Scientist: The target is a plasmid stabilization protein from Flavobacteriaceae: MVREIIWTNNAEADLNFCFSEFLEHCESLDVTKRIFIEIYNSVSILATNAEIYKLDLLKKNNKGNIRFFEKHSYRISYLIDTKFVYILRIRPSRKEPLEF

The starting nanobody, numbered sequentially, is: EVQLVESGGGLVQPGGSLRLSCAASGFDFERYAMYWVRQAPGKGLEWVATIGLRGSRKYYVDSVKGRFTISRDNAKKSLYLQMNSLRAEDTAVYYCARQELIVSSSRLLFDFLYYRGQGTLVTVSS

Backbone model:
């Protein structure tokens, strides 16, 4: 089964903010762009393999459909639905999880 | 609604200076990287400078390095461009813009200019 990847408004806003924050510490605009392209691309496997990553046990009412993985020290959380995978949040891995 | 209003343009002689300002409203200014772009008569948009959300990193196109300084004041929600040693080639409409990443189904889009002001004209002429 192949699911469609849906970026939520929160996840898009998170990606925007993480990019802007990364610019404070990176020497190169091009490197920052490449890292964030790689983060964006990292979700593509979820269309066919959504259940390969860990459950997000810190989310309320998680019945095995909210999971996460890490790419470039960012934690990406997502929701598995029948036809869709929703990208929920993106944040630096060292920060406390967001409550949904 | 997001608003960006540029000011400070004008006519100046070669070697002169101008300071451009951009007033931002309708969004959380301190959470966005900002940049200046310019459009010379009959030409496309050219990126000029980018500043990070706290101002600790600044990036410039080679043609303006050492002459232009981008800065921001997050308390006043304002962006600035100090332009020194101006040359005829700096003649353009200058726009301030908010950094935007747009997620599409096929790619991540950078430097998409949905949010920019109407511009301020800088003319460098003898």
């Amino acid at each position: 089964m192949v699911r469609e990847i849906i970026w939520t408004n929160n996840a898009e806003a998170d990606l925007n903010f993480c990019f802007s924050e990364f610019l404070e510490h990176c020497e190169s605009l091009d490197v920052t762009k490449r890292i964030f392209i790689e983060i964006y691309n990292s979700v593509s496997i979820l269309a066919t393999n959504a259940e390969i990553y860990k459950l997000d046990l810190l989310k309320k009412n998680n019945k095995g459909n909210i999971r996460f993985f890490e790419k470039h020290s960012y934690r990406i959380s997502y929701l598995i639905d029948t036809k869709f995978v929703y990208i929920l949040r993106i944040r630096p891995s060292r920060k406390e999880p967001l409550e949904f | 609604e997001v608003q960006l209003v540029e000011s400070g343009g004008g006519l100046v002689q070669p070697g002169g200076s101008l300071r451009l300002s951009c007033a931002a409203s309708g969004f959380d200014f301190e959470r966005y990287a900002m940049y200046w772009v310019r459009q010379a008569p009959g030409k496309g948009l050219e990126w000029v400078a980018t500043i990070g959300l706290r101002g600790s990193r600044k990036y410039y196109v080679d043609s303006v390095k050492g002459r232009f300084t981008i800065s921001r004041d997050n308390a006043k929600k304002s962006l600035y461009l100090q332009m020194n040693s101006l040359r005829a080639e700096d003649t353009a409409v200058y726009y301030c813009a908010r950094q935007e990443l747009i997620v599409s189904s096929s790619r991540l889009l950078f430097d998409f200019l949905y949010y920019r002001g109407q511009g301020t004209l800088v003319t460098v002429s003898s």

Colleague: All structures and binding effects here are computed, and would need experiments to confirm them.

Scientist: The first round is G52R/S105Y/F110R. The binder's Gly52 and Ser105 graze target Glu24 and Tyr40, while Phe110 rests against target Phe19, Lys33 and Ile37. What happens?

Colleague: The calculation strongly disfavors it and gives no reliable pose. Replacing an aromatic ring with a charge beside Lys33 is a plausible cause, but the three substitutions cannot be separated.

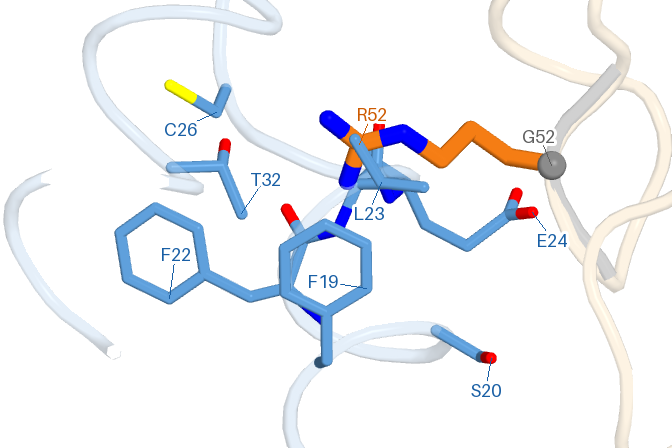
G52R laid onto the parent's pose near target Leu23 and Glu24, with the old side chain gray, the new orange and target residues blue. Only one of the repeated predictions is pictured each time, with dashes for its possible hydrogen bonds; the description keeps to bonds found in a majority of the models.

Scientist: What about R54K/S56N/R57L in CDR2? Arg54 and Ser56 hydrogen-bond to target Glu24, and Arg57 lies against target Leu23, Glu24 and Glu27.

Colleague: That is a poorer predicted binder. Its placement is uncertain, so I can only suggest that the bonding around Glu24 is disturbed.

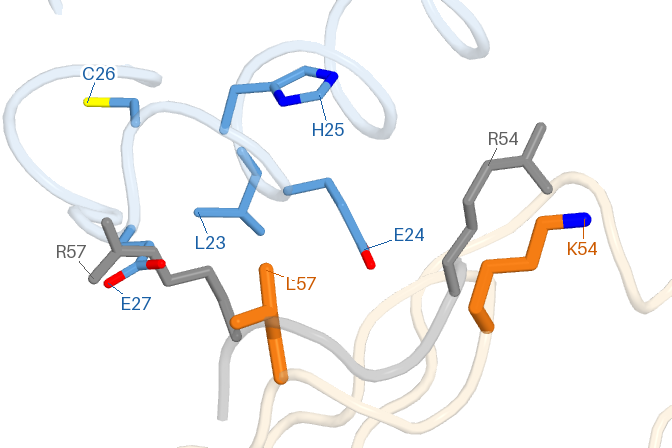
R57L and R54K beside target Leu23, Glu24 and Glu27.

Scientist: And A33N/S104W/F110Q? The backbones of Ala33 and Ser104 bond to target Ser20 and Tyr40, respectively, and Phe110 covers target Phe19 and Ile37.

Colleague: It is expected to hurt badly, and no dependable pose emerges. Losing the phenylalanine is again a suspect, although the larger side chains at 33 and 104 could also crowd the interface.

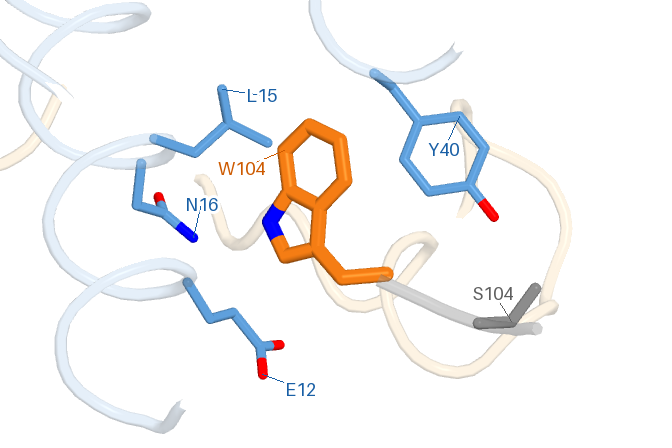
S104W laid onto the parent's pose near target Glu12, Leu15, Asn16 and Tyr40.

Scientist: How does R107G fare? Arg107 bonds to target Tyr40 through its backbone.

Colleague: Predicted binding is about the same, so the parent stays. Glycine only brushes Tyr40, and binder Leu108 picks up target Ile37. The arginine side chain appears dispensable.

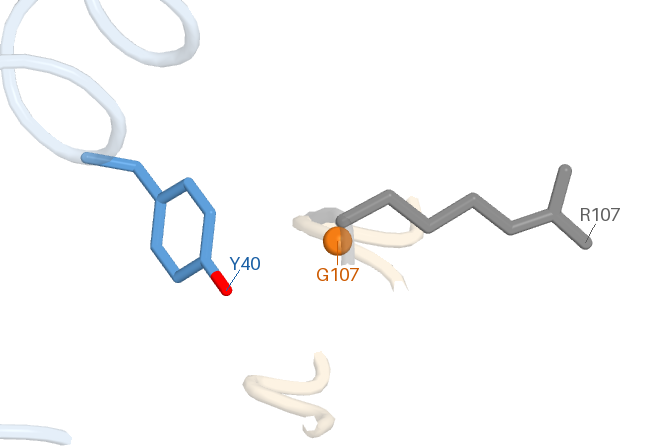
R107G beside target Tyr40.

Scientist: What does Q99D do? Gln99, in CDR3, leans on target Phe19.

Colleague: The calculation disfavors it, without settling on a pose. A shorter, charged side chain is probably a poor partner for that aromatic ring.

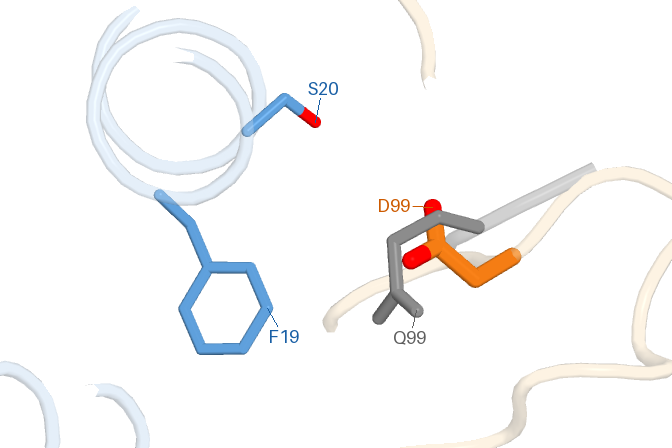
Q99D beside target Phe19 and Ser20.

Scientist: And V103Y? Val103 sits among target Trp7, Glu12 and Tyr40, with a backbone hydrogen bond to Glu12.

Colleague: This is expected to hurt. There is no trustworthy pose to inspect, but tyrosine may be too large for the space between those rings.

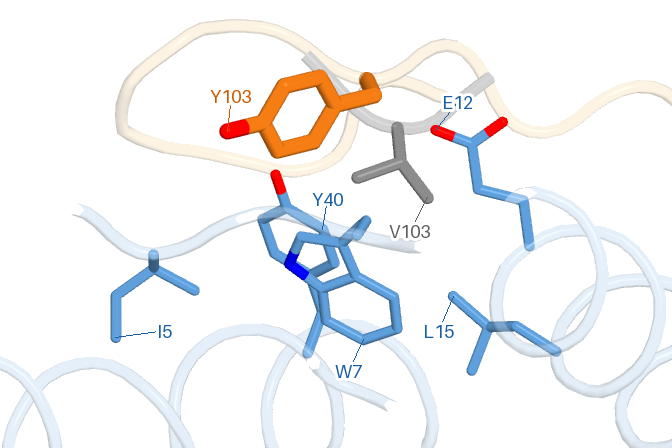
V103Y among target Trp7, Glu12, Leu15 and Tyr40.

Scientist: Next is G52S/L53V/S104T. Gly52 hardly reaches target Glu24, Leu53 contacts target Phe17, Ser20, Glu21 and Glu24, and Ser104's backbone bonds to target Tyr40.

Colleague: It is a far better predicted binder and becomes the parent. Ser52 fits against target Leu23 and Glu24 and hydrogen-bonds to the latter. Val53 retains Glu24, and Thr104 keeps its backbone bond. Binder Ser106 gains a bond to Tyr40, though CDR1 loses contacts with Phe17 and Ser20. The new hydroxyl at 52 may explain the gain, but no substitution is isolated.

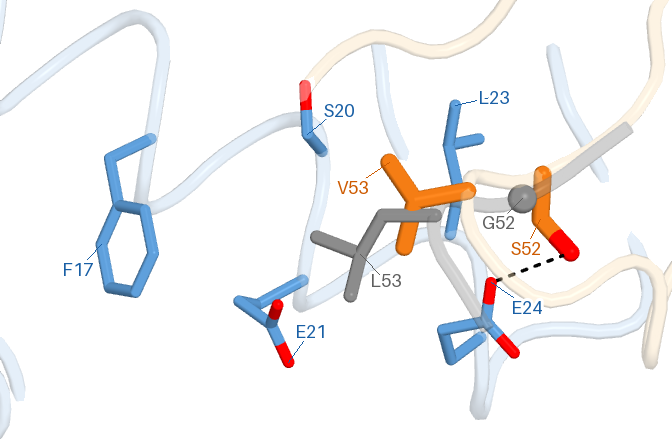
L53V and G52S near target Phe17, Ser20, Glu21, Leu23 and Glu24.

Scientist: On that parent, what about V103P? Val103 still touches target Trp7, Glu12 and Tyr40.

Colleague: The prediction is essentially unchanged, and valine stays. Proline, lacking a backbone NH, loses the bond to Glu12. It reaches target Leu15, which binder Leu108 gives up, and binder Glu100 sits close to Glu12. Gains and losses seem to cancel.

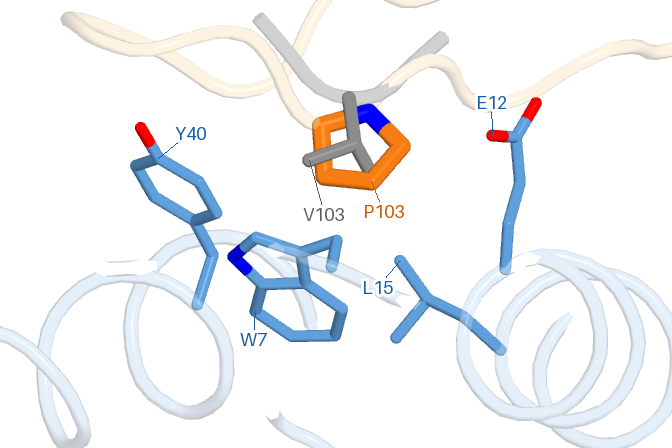
V103P among target Trp7, Glu12, Leu15 and Tyr40.

Scientist: And S56R/T104S/S106G? Ser56 hydrogen-bonds to target Glu24, while the backbones of Thr104 and Ser106 bond to target Tyr40.

Colleague: The set is disfavored by the calculation. Arg56 lies against Glu24 with a backbone bond, and Gly106 still bonds to Tyr40, but Ser104 has no lasting contact. Smaller residues may leave this part of CDR3 too flexible.

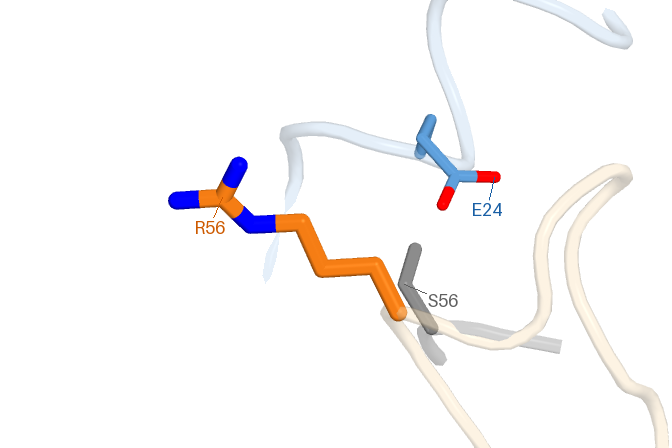
S56R beside target Glu24.

Scientist: How about R54N/Q99V/R107F? In this parent Arg54 forms salt bridges with target Glu21 and Glu24. Gln99 meets target Phe19, and Arg107's backbone bonds to target Tyr40.

Colleague: That is expected to hurt greatly. Asn54 still touches Glu24 but loses the salt bridges, Val99 scarcely reaches Phe19, and Phe107 keeps the backbone bond. Lost charge pairing and looser packing are both likely contributors.

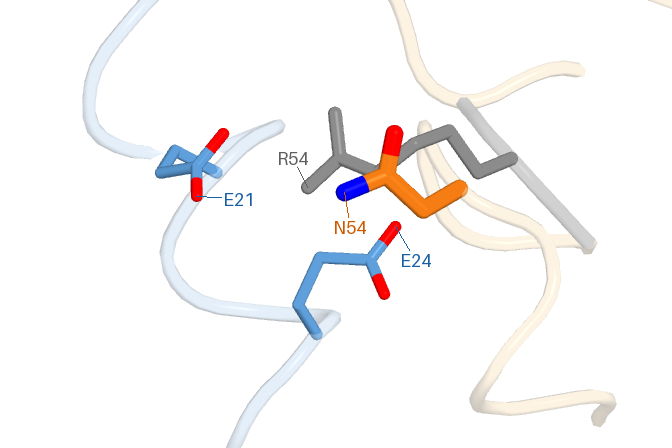
R54N beside target Glu21 and Glu24.

Scientist: What of S52V/G55Y/L101T? Ser52 bonds to target Glu24, which Gly55 skims. Leu101 nestles against target Leu15 and Phe19, its backbone bonding to Asn16.

Colleague: It is a much poorer predicted binder, with no reliable placement. Removing the hydroxyl at 52, adding bulk at 55 or shrinking the hydrophobic residue at 101 could each be responsible.

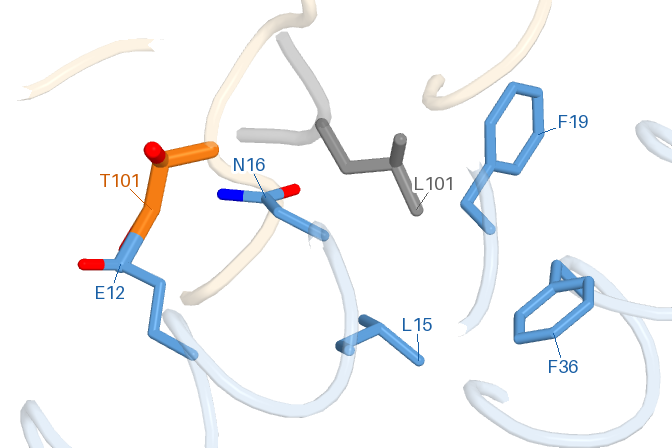
L101T near target Leu15, Asn16, Phe19 and Phe36.

Scientist: Then G55D/R57N/Y59T? Gly55 skims target Glu24, and Arg57 spans target Leu23, Glu24, Cys26 and Glu27. Tyr59 bonds to the backbones of Leu23 and Cys26 and lies along target Glu27 to Leu29.

Colleague: The calculation heavily disfavors this. Asp55 has no stable contact, Asn57 holds only Glu24, and Thr59 loses tyrosine's hydrogen bonds. The shorter side chains probably cannot cover the target's loop, and aspartate adds negative charge near an acidic patch.

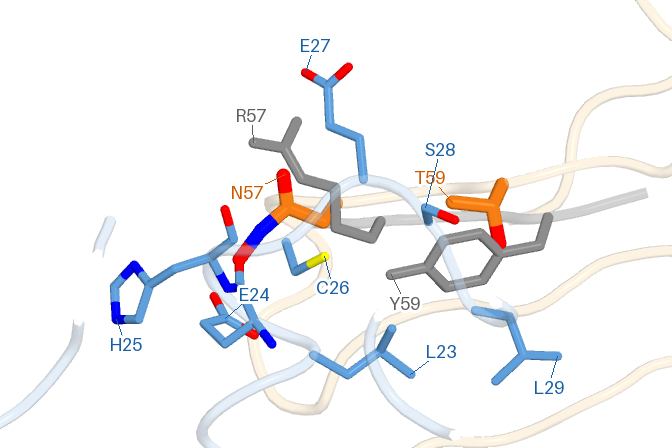
R57N and Y59T along target Leu23 through Leu29.

Scientist: What does S56R do alone, given Ser56's hydrogen bonds to target Glu24?

Colleague: It makes little predicted difference and is not kept. Arginine trades those bonds for packing against Glu24. That suggests T104S/S106G caused the earlier setback involving S56R.

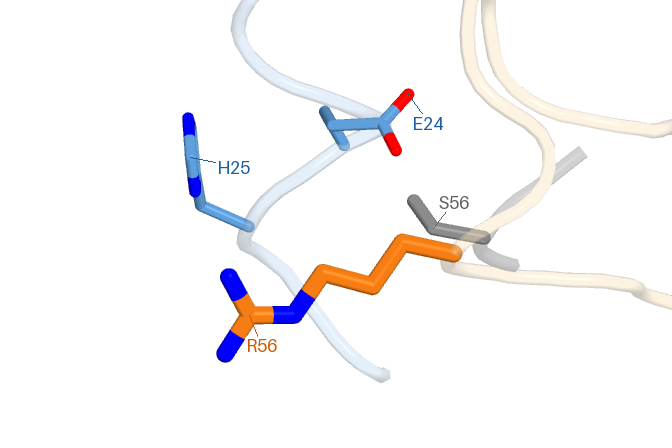
S56R near target Glu24 and His25.

Scientist: And Q99N/I102T/S106G? Gln99 contacts target Phe19, Ile102 grazes target Glu12, and Ser106's backbone bonds to target Tyr40.

Colleague: Together they are expected to hurt. Asn99 and Thr102 make similar contacts, and CDR1 gains some with target Phe17 and Ser20, but Gly106 loses its bond. Glycine may again loosen the loop, though its effect is not isolated.

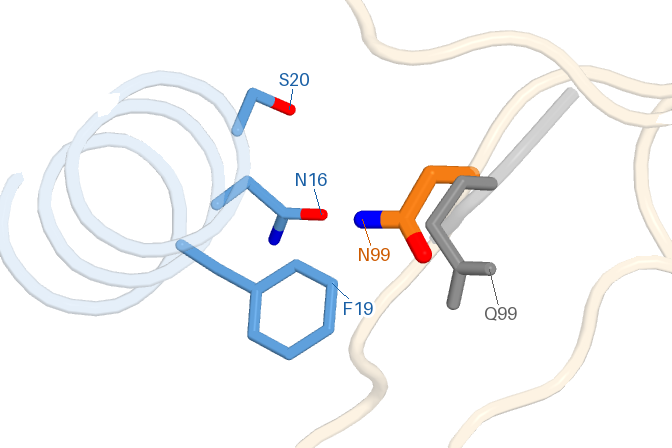
Q99N near target Asn16, Phe19 and Ser20.

Scientist: What about L101W, where leucine lies against target Leu15 and Phe19?

Colleague: It is strongly disfavored by the calculation. Tryptophan keeps Phe19 and reaches target Lys33 and Ile37, but leaves Leu15. Binder Ser106, Leu108 and Phe110 lose contacts with target Tyr40, Phe36 and Ile37, respectively. The large ring seems to displace its neighbors.

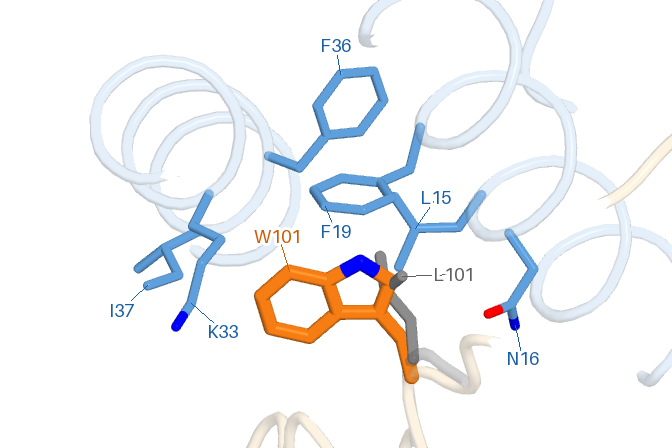
L101W among target Leu15, Phe19, Lys33, Phe36 and Ile37.

Scientist: How does S56K/Q99M/F110K fare? Ser56 bonds to target Glu24, Gln99 touches target Phe19, and Phe110 covers target Phe19, Lys33 and Ile37.

Colleague: The result is a far poorer predicted binder. Lys56 and Met99 keep their partners, but Lys110 makes no persistent contact, and other CDR3 contacts disappear. Every round replacing Phe110 points to a need for hydrophobic packing there, though each includes other substitutions.

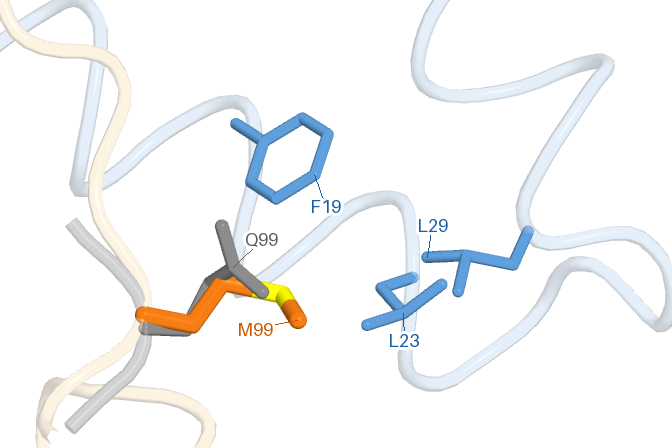
Q99M near target Phe19, Leu23 and Leu29.

Scientist: Next is I102T/V103P/Y114K. Ile102 grazes target Glu12, Val103 touches target Trp7, Glu12 and Tyr40, and Tyr114 has no regular target contact.

Colleague: This is favored by the calculation and becomes the parent. Pro103 again adds target Leu15, Thr102 remains marginal, and Lys114 stays off the target. Since proline alone is neutral, the other substitutions or the combination presumably matter, but the contacts do not explain how.

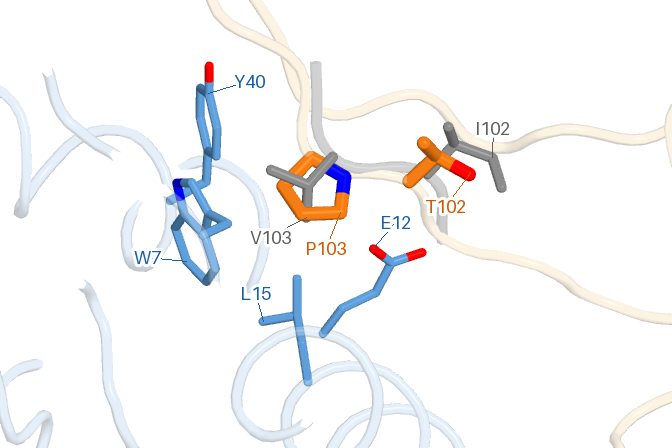
V103P and I102T near target Trp7, Glu12, Leu15 and Tyr40.

Scientist: What does Q99D do on this parent, where Gln99 still leans on target Phe19?

Colleague: Once more it is expected to hurt. Aspartate only brushes target Asn16 and Phe19, supporting the idea that it cannot replace glutamine's packing.

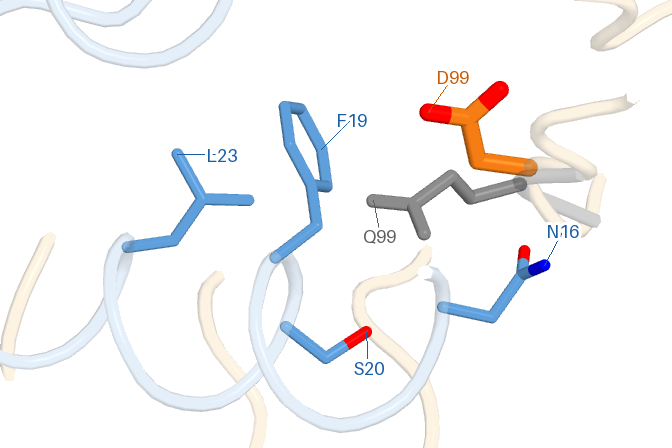
Q99D near target Asn16, Phe19, Ser20 and Leu23.

Scientist: And E100T? The binder's Glu100 lies close to target Glu12.

Colleague: That is expected to help, and it is kept. Thr100 only lightly touches target Asn16, so relief of repulsion between the glutamates is the likely reason. Binder Tyr32 also gains target Phe17, and Ala33 packs against and bonds to target Ser20.

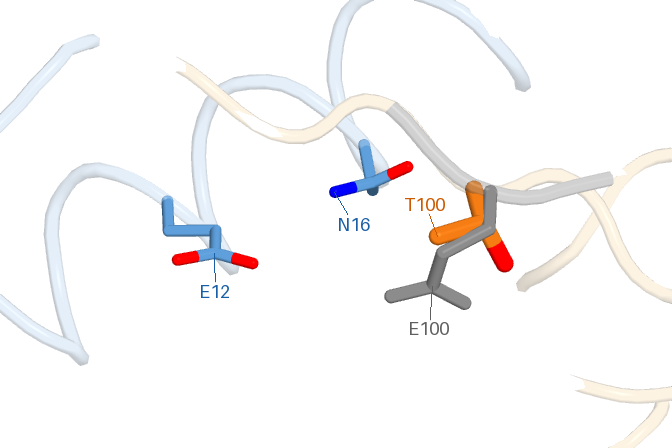
E100T near target Glu12 and Asn16.

Scientist: Which design comes out best overall?

Colleague: The one carrying G52S/L53V/E100T/I102T/V103P/S104T/Y114K, a far better predicted binder than the start, with a confidently modelled interface: EVQLVESGGGLVQPGGSLRLSCAASGFDFERYAMYWVRQAPGKGLEWVATISVRGSRKYYVDSVKGRFTISRDNAKKSLYLQMNSLRAEDTAVYYCARQTLTPTSSRLLFDFLKYRGQGTLVTVSS

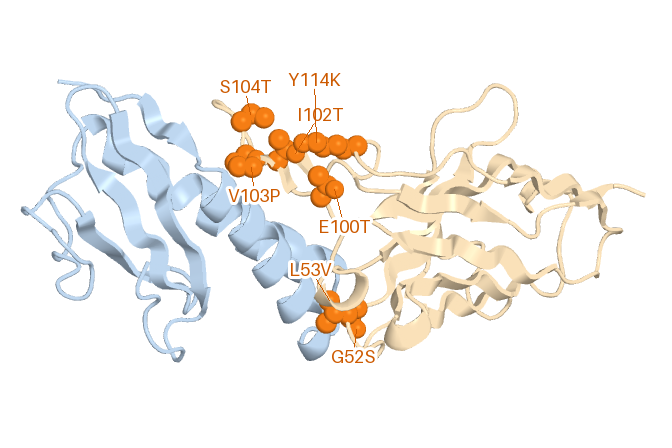
The final complex, with the target pale blue, the binder pale orange and side chains that differ from the start as orange spheres.

Scientist: So what does this target want from a binder?

Colleague: Around target Glu21 and Glu24, the predictions favor hydrogen-bond donors and positive charge, supplied by binder Ser52 and Arg54. Long side chains, Arg57 and Tyr59, cover target Leu23 and the adjoining loop. These preferences are inferred from grouped substitutions.

On the target's hydrophobic surface, they favor closely fitted CDR3 residues: Gln99 against Phe19, Leu101 against Leu15 and Phe19, valine or proline at 103 near Trp7, Leu108 against Phe36, and Phe110 against Phe19 and Ile37. The binder's backbone at 104, 106 and 107 holds target Tyr40, while positions 56 and 107 tolerate some change of side chain.

The predictions argue against acidic residues at binder positions 99 and 100 and bulky aromatics at 101 and 103. Less certainly, they also disfavor glycine at 106 and polar or charged replacements for Phe110.